# Designing a minibinder for an Enterococcus ImmA/IrrE metallo-endopeptidase

The target is an ImmA/IrrE family metallo-endopeptidase from Enterococcus.

Target sequence: MLLSDVPAAINKLILQHGTNDPFKIAKKRGIFILYGYFGEEVYGFYTKNHRSKFIHLNAELSYSKSLFVCAHELFHAIFHQNENTAHMSADSFSSTSKIEAQANCGATHLLINGLHLTELYEPTKRDILNYYGLPLEMERYL

Starting binder: MRRDRRSSLFVARARDLGISEEDFEEVVEQVEEILQRAIARLKKKLDDGSVSKEKAKKRISRYRKAMEEIDRAADDYDEDEEQ

Computed backbone of the complex, before any changes:
């Protein structure tokens, strides 16, 4: 998958499930979401065994960060399901590795593809990120 | 002081989702592996000076505490589900 293919893949995903909510999409796809206390630097990660896929979220994350990390790990669970992906940390937001860049791009397009951009008058990229509570490093994917 | 059998939001969530005992054991092993990798990465940062000794010690202690909680979760899940 090319990075430029990610927005179209996300639009298809939203149409398939009728929502851009990563928690609802995970539920509809049978992907389990678990919460744990993983210290300050592990935000979340994806695991898979022979039958099931799991998204692990750090229970200490803010709401907006949980939403982004869930969307990021959901992208791995759907499009990188057999890859050995690293856990997400603060460093992950600026990562340029192919797999992490695709997941960051995917999470950004999933969460912005809400219906409320019309509430913003002539928004800059930064205005959009702030409105959705997204990491500012995601500007490169707008 | 507190701590008790609700040690784990993790256990309660897994039961609500109907995760099998076998899958739960595999999940616990995978979580422990991630925490061990986080400790190893932190030790490299200590060796190259990217993090202070005091900060590294505090963070390693938190990772080890998290691993203890995961071990308890594995014991609790076994005991409660199949009986």
């Amino acid at each position: 998958m090319l990075l430029s293919d990610v927005p179209a893949a996300i639009n298809k995903l939203i149409l398939q499930h009728g929502t851009n909510d990563p928690f609802k999409i995970a539920k509809k796809r049978g992907i389990f979401i678990l919460y744990g206390y993983f210290g300050e630097e592990v935000y979340g990660f994806y695991t898979k065994n022979h039958r099931s896929k799991f998204i692990h979220l750090n229970a200490e994350l803010s709401y907006s960060k949980s939403l982004f990390v869930c969307a990021h790990e959901l992208f791995h669970a759907i499009f990188h399901q057999n890859e050995n992906t690293a856990h997400m940390s603060a460093d992950s937001f600026s990562s340029t590795s192919k797999i992490e860049a695709q997941a960051n791009c995917g999470a950004t397009h999933l969460l912005i593809n809400g219906l409320h951009l019309t509430e913003l008058y002539e928004p800059t990229k930064r205005d959009i990120l702030n409105y959705y509570g997204l990491p500012l490093e995601m500007e490169r994917y707008l | 002081m507190r701590r008790d059998r609700r040690s784990s939001l993790f256990v309660a969530r897994a039961r609500d989702l109907g995760i099998s005992e076998e899958d739960f054991e595999e999940v616990v092993e995978q979580v422990e592996e991630i925490l061990q990798r986080a400790i190893a990465r932190l030790k490299k940062k200590l060796d190259d000076g990217s993090v202070s000794k005091e900060k590294a010690k505090k963070r390693i202690s938190r990772y080890r505490k998290a691993m203890e909680e995961i071990d308890r979760a594995a014991d609790d899940y076994d005991e409660d589900e199949e009986q």

All structures and binding effects here are computed predictions, untested in the lab.

## L17Y and L35R

The first candidate carries L17Y and L35R, and is predicted to bind far more weakly than the reference, our best design so far (initially the starting binder). The original leucines rest against the target's F32 and F38, respectively. The variant has no reliable pose, perhaps because a bulky tyrosine or charged arginine suits these greasy contacts poorly.

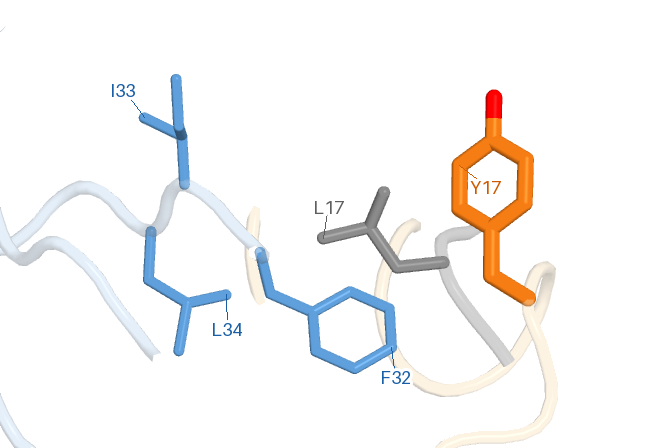
L17Y overlaid on the earlier pose near F32, I33 and L34, with the old side chain gray, the new one orange and target residues blue. Only one of the repeated predictions is pictured each time, with dashes for its possible hydrogen bonds; the text follows the consensus of the predictions, so the two can differ.

## L17M and A38P

The binder bearing L17M and A38P sticks worse than the reference in the model. Methionine keeps the contact with target F32 and adds I33, but the binder's F10 and R13 lose their holds on target L34 and I33, respectively. Position 38 only grazes the target, so proline may do its harm by distorting helix 2.

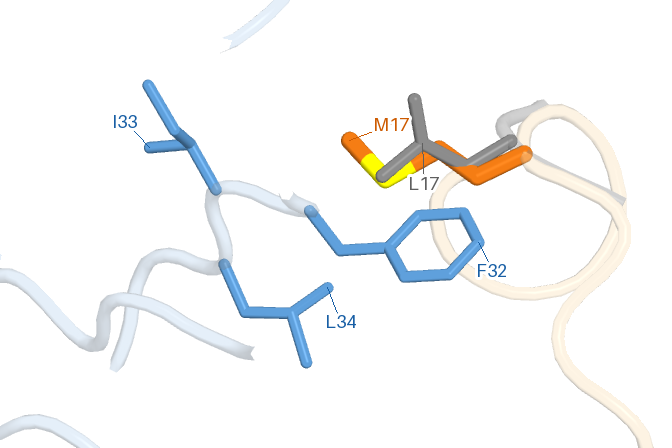
L17M beside target F32, I33 and L34.

## F10I, D23F, E26D and L35P

Predicted affinity after F10I, D23F, E26D and L35P turns out much lower, with no dependable pose. The original F10 and L35 cover target L34 and F38, while D23 and E26 hydrogen-bond to target N49. Phenylalanine cannot supply that bond and proline disrupts helices, but no single swap can be blamed.

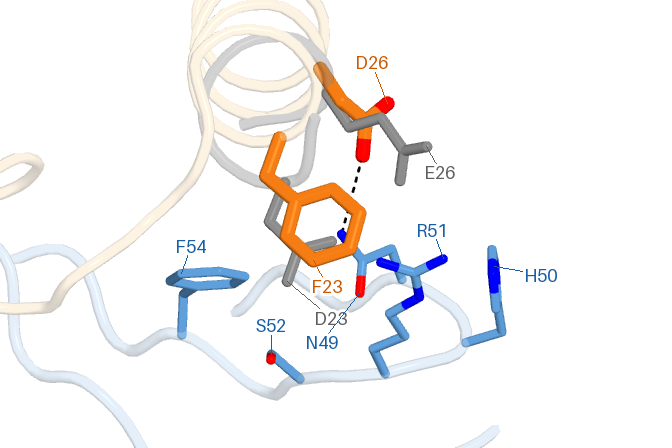
D23F and E26D near target N49, S52 and F54.

## E22R and D23T

Introduce E22R and D23T and you get no real shift in predicted binding, so the reference stays. Position 22 goes from brushing target H50 to having no steady contact. Threonine keeps the hydrogen bond to target N49 and exchanges the one to S52 for contact with F54, possibly an even trade.

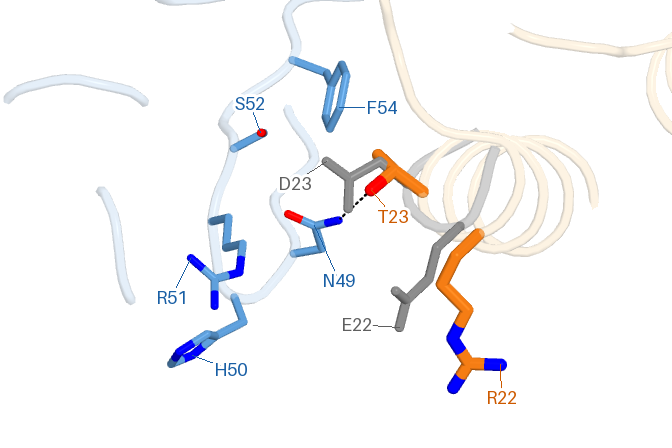
D23T and E22R with target N49 through S52 and F54.

## D23E and R62E

With D23E and R62E, modeled affinity rises above the reference, and both swaps carry forward. The longer E23 preserves hydrogen bonds to target N49 and S52 while leaning against N49, R51 and F54.

In helix 3, position 62 gives up salt bridges to target E40 and E60 for contact with G39 and a hydrogen bond to E40's backbone. That puts like charges close together, though the binder's K58 now pairs with E40 and may compensate. Either swap could drive the gain.

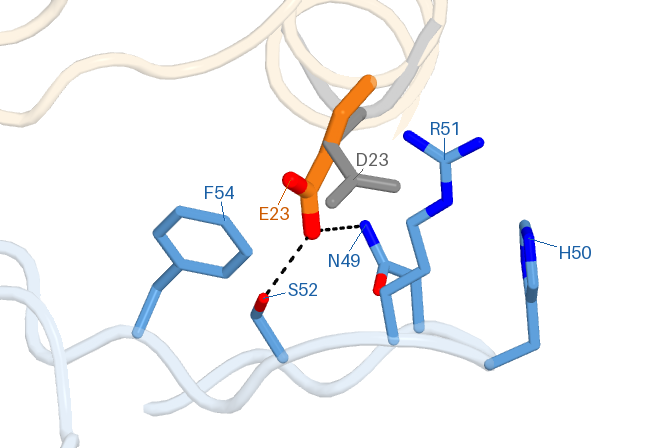
D23E with target N49, R51, S52 and F54.

## R6H, A14V, S20G and E62D

Next come R6H, A14V, S20G and E62D, a candidate expected to bind far more weakly than the reference. V14 gains contact with target L34, but H6 only skims Y37, where arginine had rested. G20 loses a faint touch on target R51, and D62, perhaps too short, lets go of G39 and E40. These losses plausibly add up.

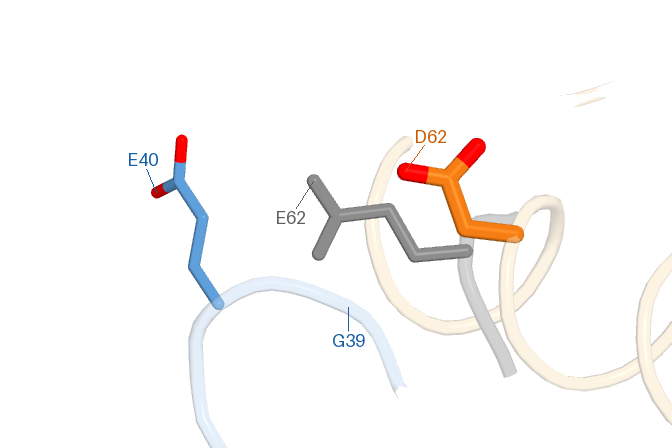
E62D beside target G39 and E40.

## L17M and V31D

The binder with L17M and V31D is predicted to stick far worse than the reference, and finds no convincing pose. L17M gave a bound pose earlier, so suspicion falls on V31D. Valine sits against target F45, and burying a carboxylate beside that ring would be costly.

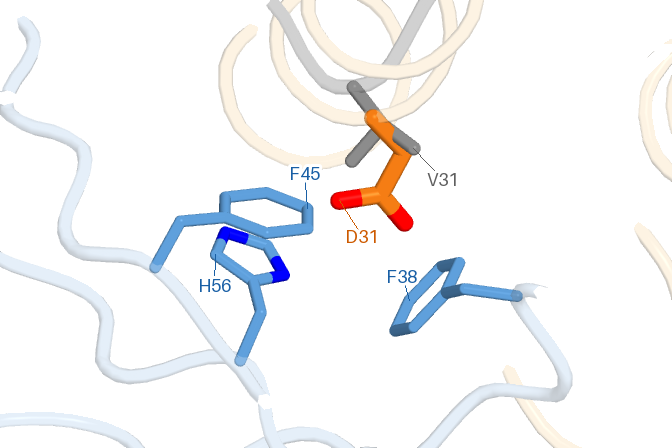
V31D overlaid on the earlier pose near target F38, F45 and H56.

## E26D and R59K

Computed affinity following E26D and R59K is lower. Lysine retains arginine's salt bridge to target E41. The shorter D26, however, loses its hydrogen bond to target N49, and the binder's E23 also slips off N49 and F54. Lost reach at 26 looks the likelier cause.

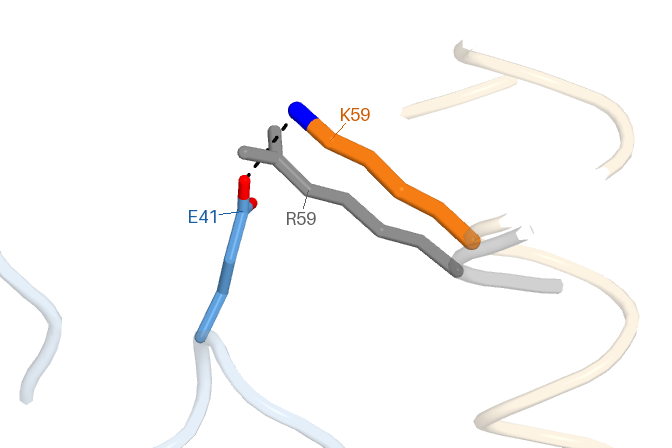
R59K beside target E41.

## I19F and E62N

Make I19F and E62N and predicted binding declines steeply, leaving no trustworthy pose. The binder's I19, in the loop after helix 1, nestles among target F32, L34 and F54, where a rigid ring may not fit. Asparagine at 62 may also fall short of the target's E40 backbone, which glutamate reached.

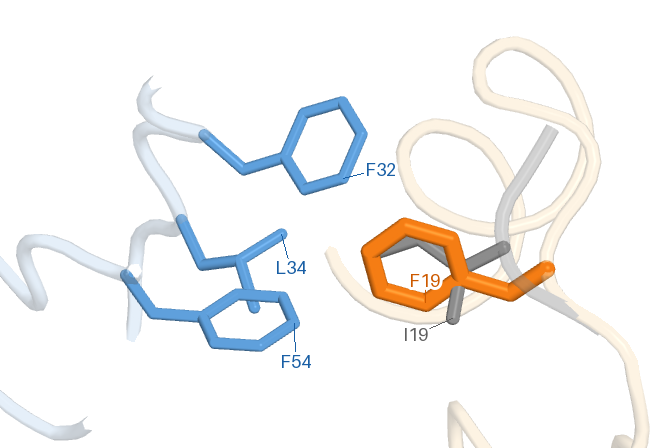
I19F overlaid on the earlier pose among target F32, L34 and F54.

## L9E and I34V

The L9E and I34V variant's modeled affinity sinks below the reference. V34 still meets target F45 and H87, though with less bulk. E9 abandons leucine's light contact with target Y35 and Y37, and the nearby binder residues F10 and R13 lose contacts too. A charge may be unwelcome beside those rings.

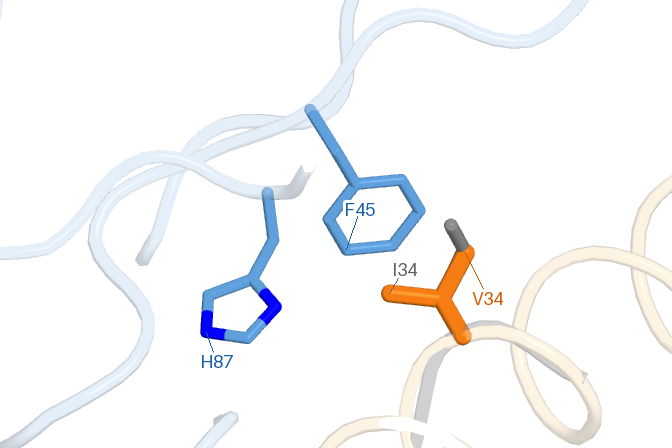
I34V with target F45 and H87.

## I19Y and R37N

This candidate combines I19Y and R37N, and should bind far more weakly than the reference, according to the model. No credible pose emerges. A second aromatic failing at 19 suggests crowding among target F32, L34 and F54, although replacing R37 also removes the side chain that hydrogen-bonded to target N84.

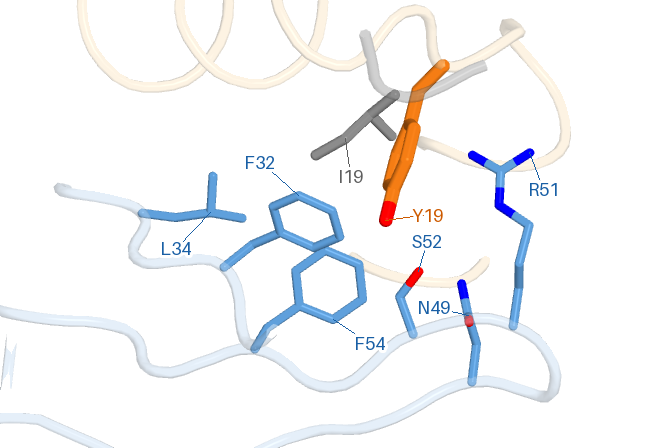
I19Y near target F32, L34 and F54.

## R13Q, I19Q, R59K and A66I

The binder bearing R13Q, I19Q, R59K and A66I is predicted to stick better, and becomes the reference. Q13 stays against target L34 and moves its hydrogen bond from the backbone of I33 to that of Y35. The slim, polar Q19 leaves target F32 and L34, keeps F54, and takes over hydrogen bonds to N49 and S52 from the binder's E23 side chain.

K59 forms salt bridges with target E40 as well as E41, while I66 settles against F38, which alanine hardly reached. Each change makes chemical sense, but their contributions cannot be separated.

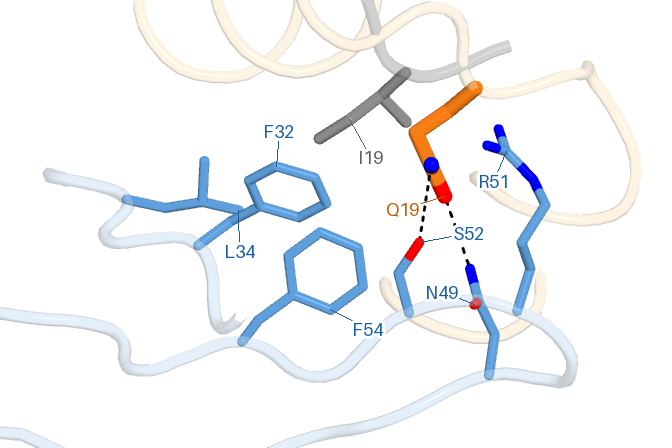
I19Q among target F32, L34, N49, S52 and F54.

## L9F and I34Y

After L9F and I34Y, predicted affinity is much lower. F9 meets target Y35 and Y37, as leucine did. Y34 keeps target F45 and H87, trades V42 for T47 and hydrogen-bonds to the backbone of T85 and H87. Yet the pose shifts, and the binder's Q13 and Q19 lose their holds on target L34 and N49. The larger ring may win local contacts at the expense of overall fit.

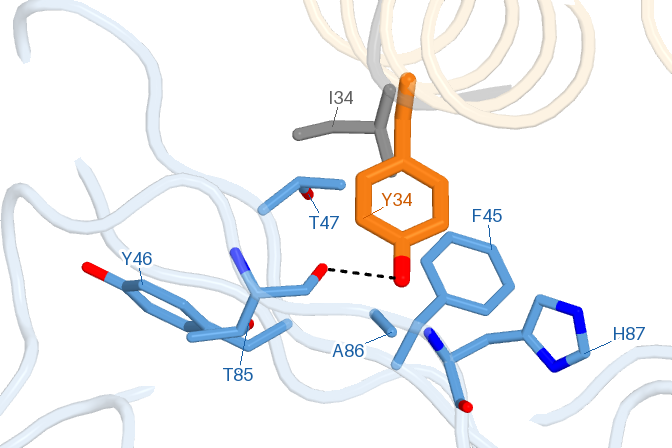
I34Y near target F45, T47, T85 and H87, with the old binder overlaid on the new pose.

## A12R and A14M

Introduce A12R and A14M and predicted binding improves, so both join the reference. Neither alanine made steady contact, and R12 makes none either. M14, however, reaches target L34 and F54, plausibly covering greasy surface left open by I19Q. That makes methionine the likelier contributor, though it is never tried alone.

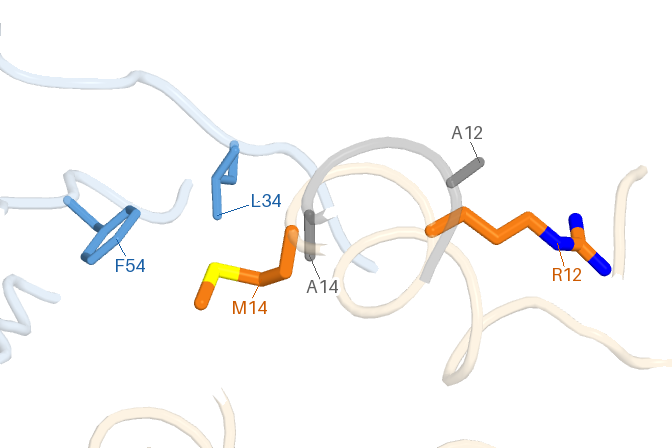
A14M and A12R with target L34 and F54.

## E26L, A38N, R41N and K45N

With E26L, A38N, R41N and K45N, computed affinity drops far below the reference. L26 still touches target N49 but cannot make glutamate's hydrogen bonds to H50. The neutral N41 and N45 forfeit salt bridges to target D91 and, for position 45, to E41. A new hydrogen bond from N38 to target H87 apparently cannot make up for this.

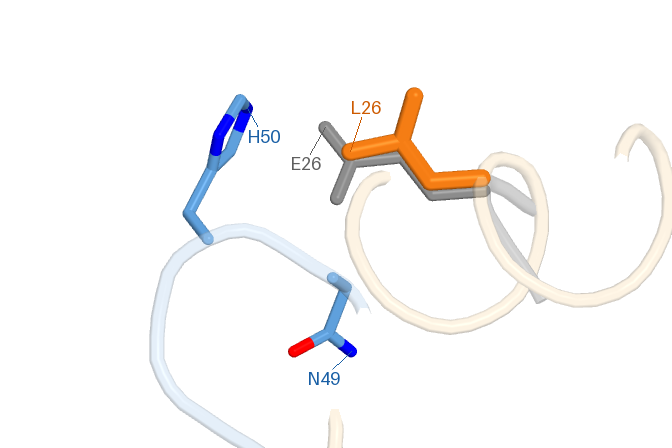
E26L beside target N49 and H50.

## R6Q and D71N

The candidate with R6Q and D71N is expected to bind about as strongly as the reference, and is not kept. Q6 stays against target Y37, exchanging a salt bridge to E60 for a hydrogen bond to Y37's backbone, which may balance out. Position 71 has no steady target contact before or after.

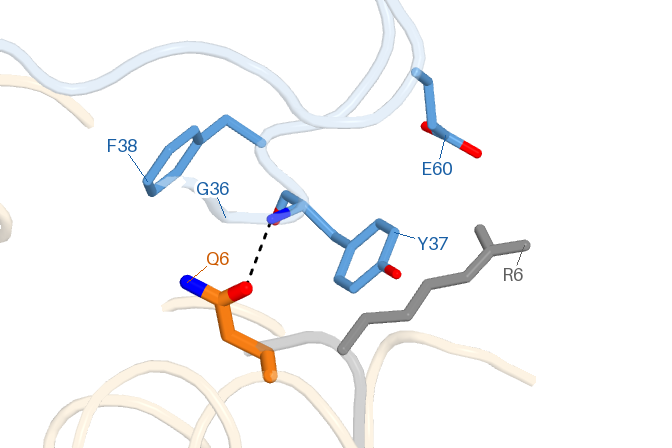
R6Q near target Y37 and E60.

## L9F, E23Y, E26K and L42N

The binder bearing L9F, E23Y, E26K and L42N sticks far worse in the model. F9 loses target Y37 and only brushes Y35. Y23 lies along target N49 to R51 without the earlier backbone hydrogen bond to N49, and K26 loses the bonds to H50. N42 turns a packing contact with target E41 into a hydrogen bond, but the weakened polar grip around H50 may matter more.

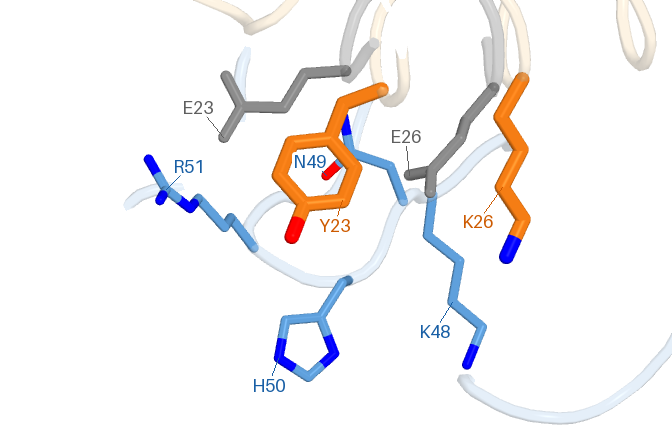
E23Y and E26K with target K48 through R51.

## E23D and V27I

Predicted affinity following E23D and V27I is essentially unchanged, so the reference stands. D23 keeps its backbone hydrogen bond to target N49 and trades contact with H50 for a salt bridge to R51. I27 adds target T47 and K48 to valine's contacts with N49 and F54, with no evident net benefit.

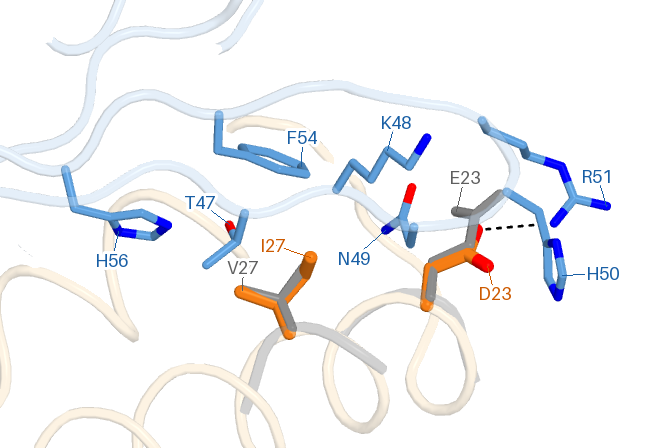
V27I and E23D near target T47 through R51 and F54.

## What this target wants

The best design carries A12R, R13Q, A14M, I19Q, D23E, R59K, R62E and A66I. It has a confidently modeled interface and is predicted to bind far better than the start.

Final binder: MRRDRRSSLFVRQMRDLGQSEEEFEEVVEQVEEILQRAIARLKKKLDDGSVSKEKAKKKISEYRKIMEEIDRAADDYDEDEEQ

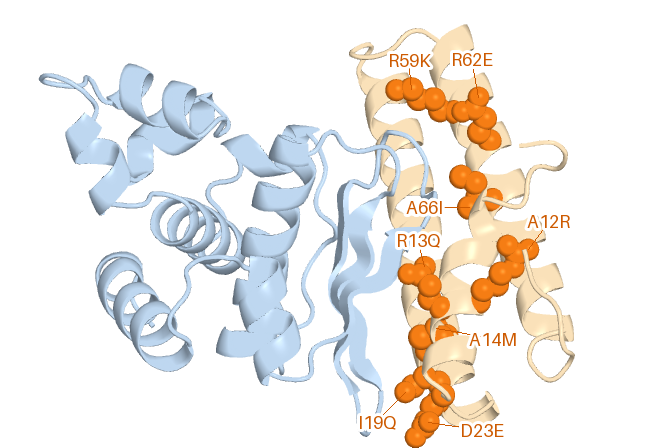
The final complex, with the target pale blue, the binder pale orange and side chains changed from the start as orange spheres.

The predictions favor nonpolar side chains over the target's greasy patches, though every lesson comes from swaps made in groups. The binder's M14, L17 and V27 cover target F32, L34 and F54, and its L9 lies against Y35 and Y37. Binder residues V31, I34, L35, Y63 and I66 cover target F38, V42 and F45.

Around these, the models favor polar side chains with enough reach: glutamine at binder position 13 for the target's Y35 backbone, glutamine at 19 for N49, and glutamate at 26 for H50. Positive charges at binder positions 41, 45 and 59 suit the target's acidic E40, E41 and D91. Position 6 appears to accept arginine or glutamine, and 23 accepts aspartate, glutamate or threonine.

The predictions argue against aromatics at binder positions 9, 19, 23 and 34, charges at 9, 31 and 35, proline in helix 2, and replacing E26. Extra contacts appear to help only when the rest of the binder stays seated.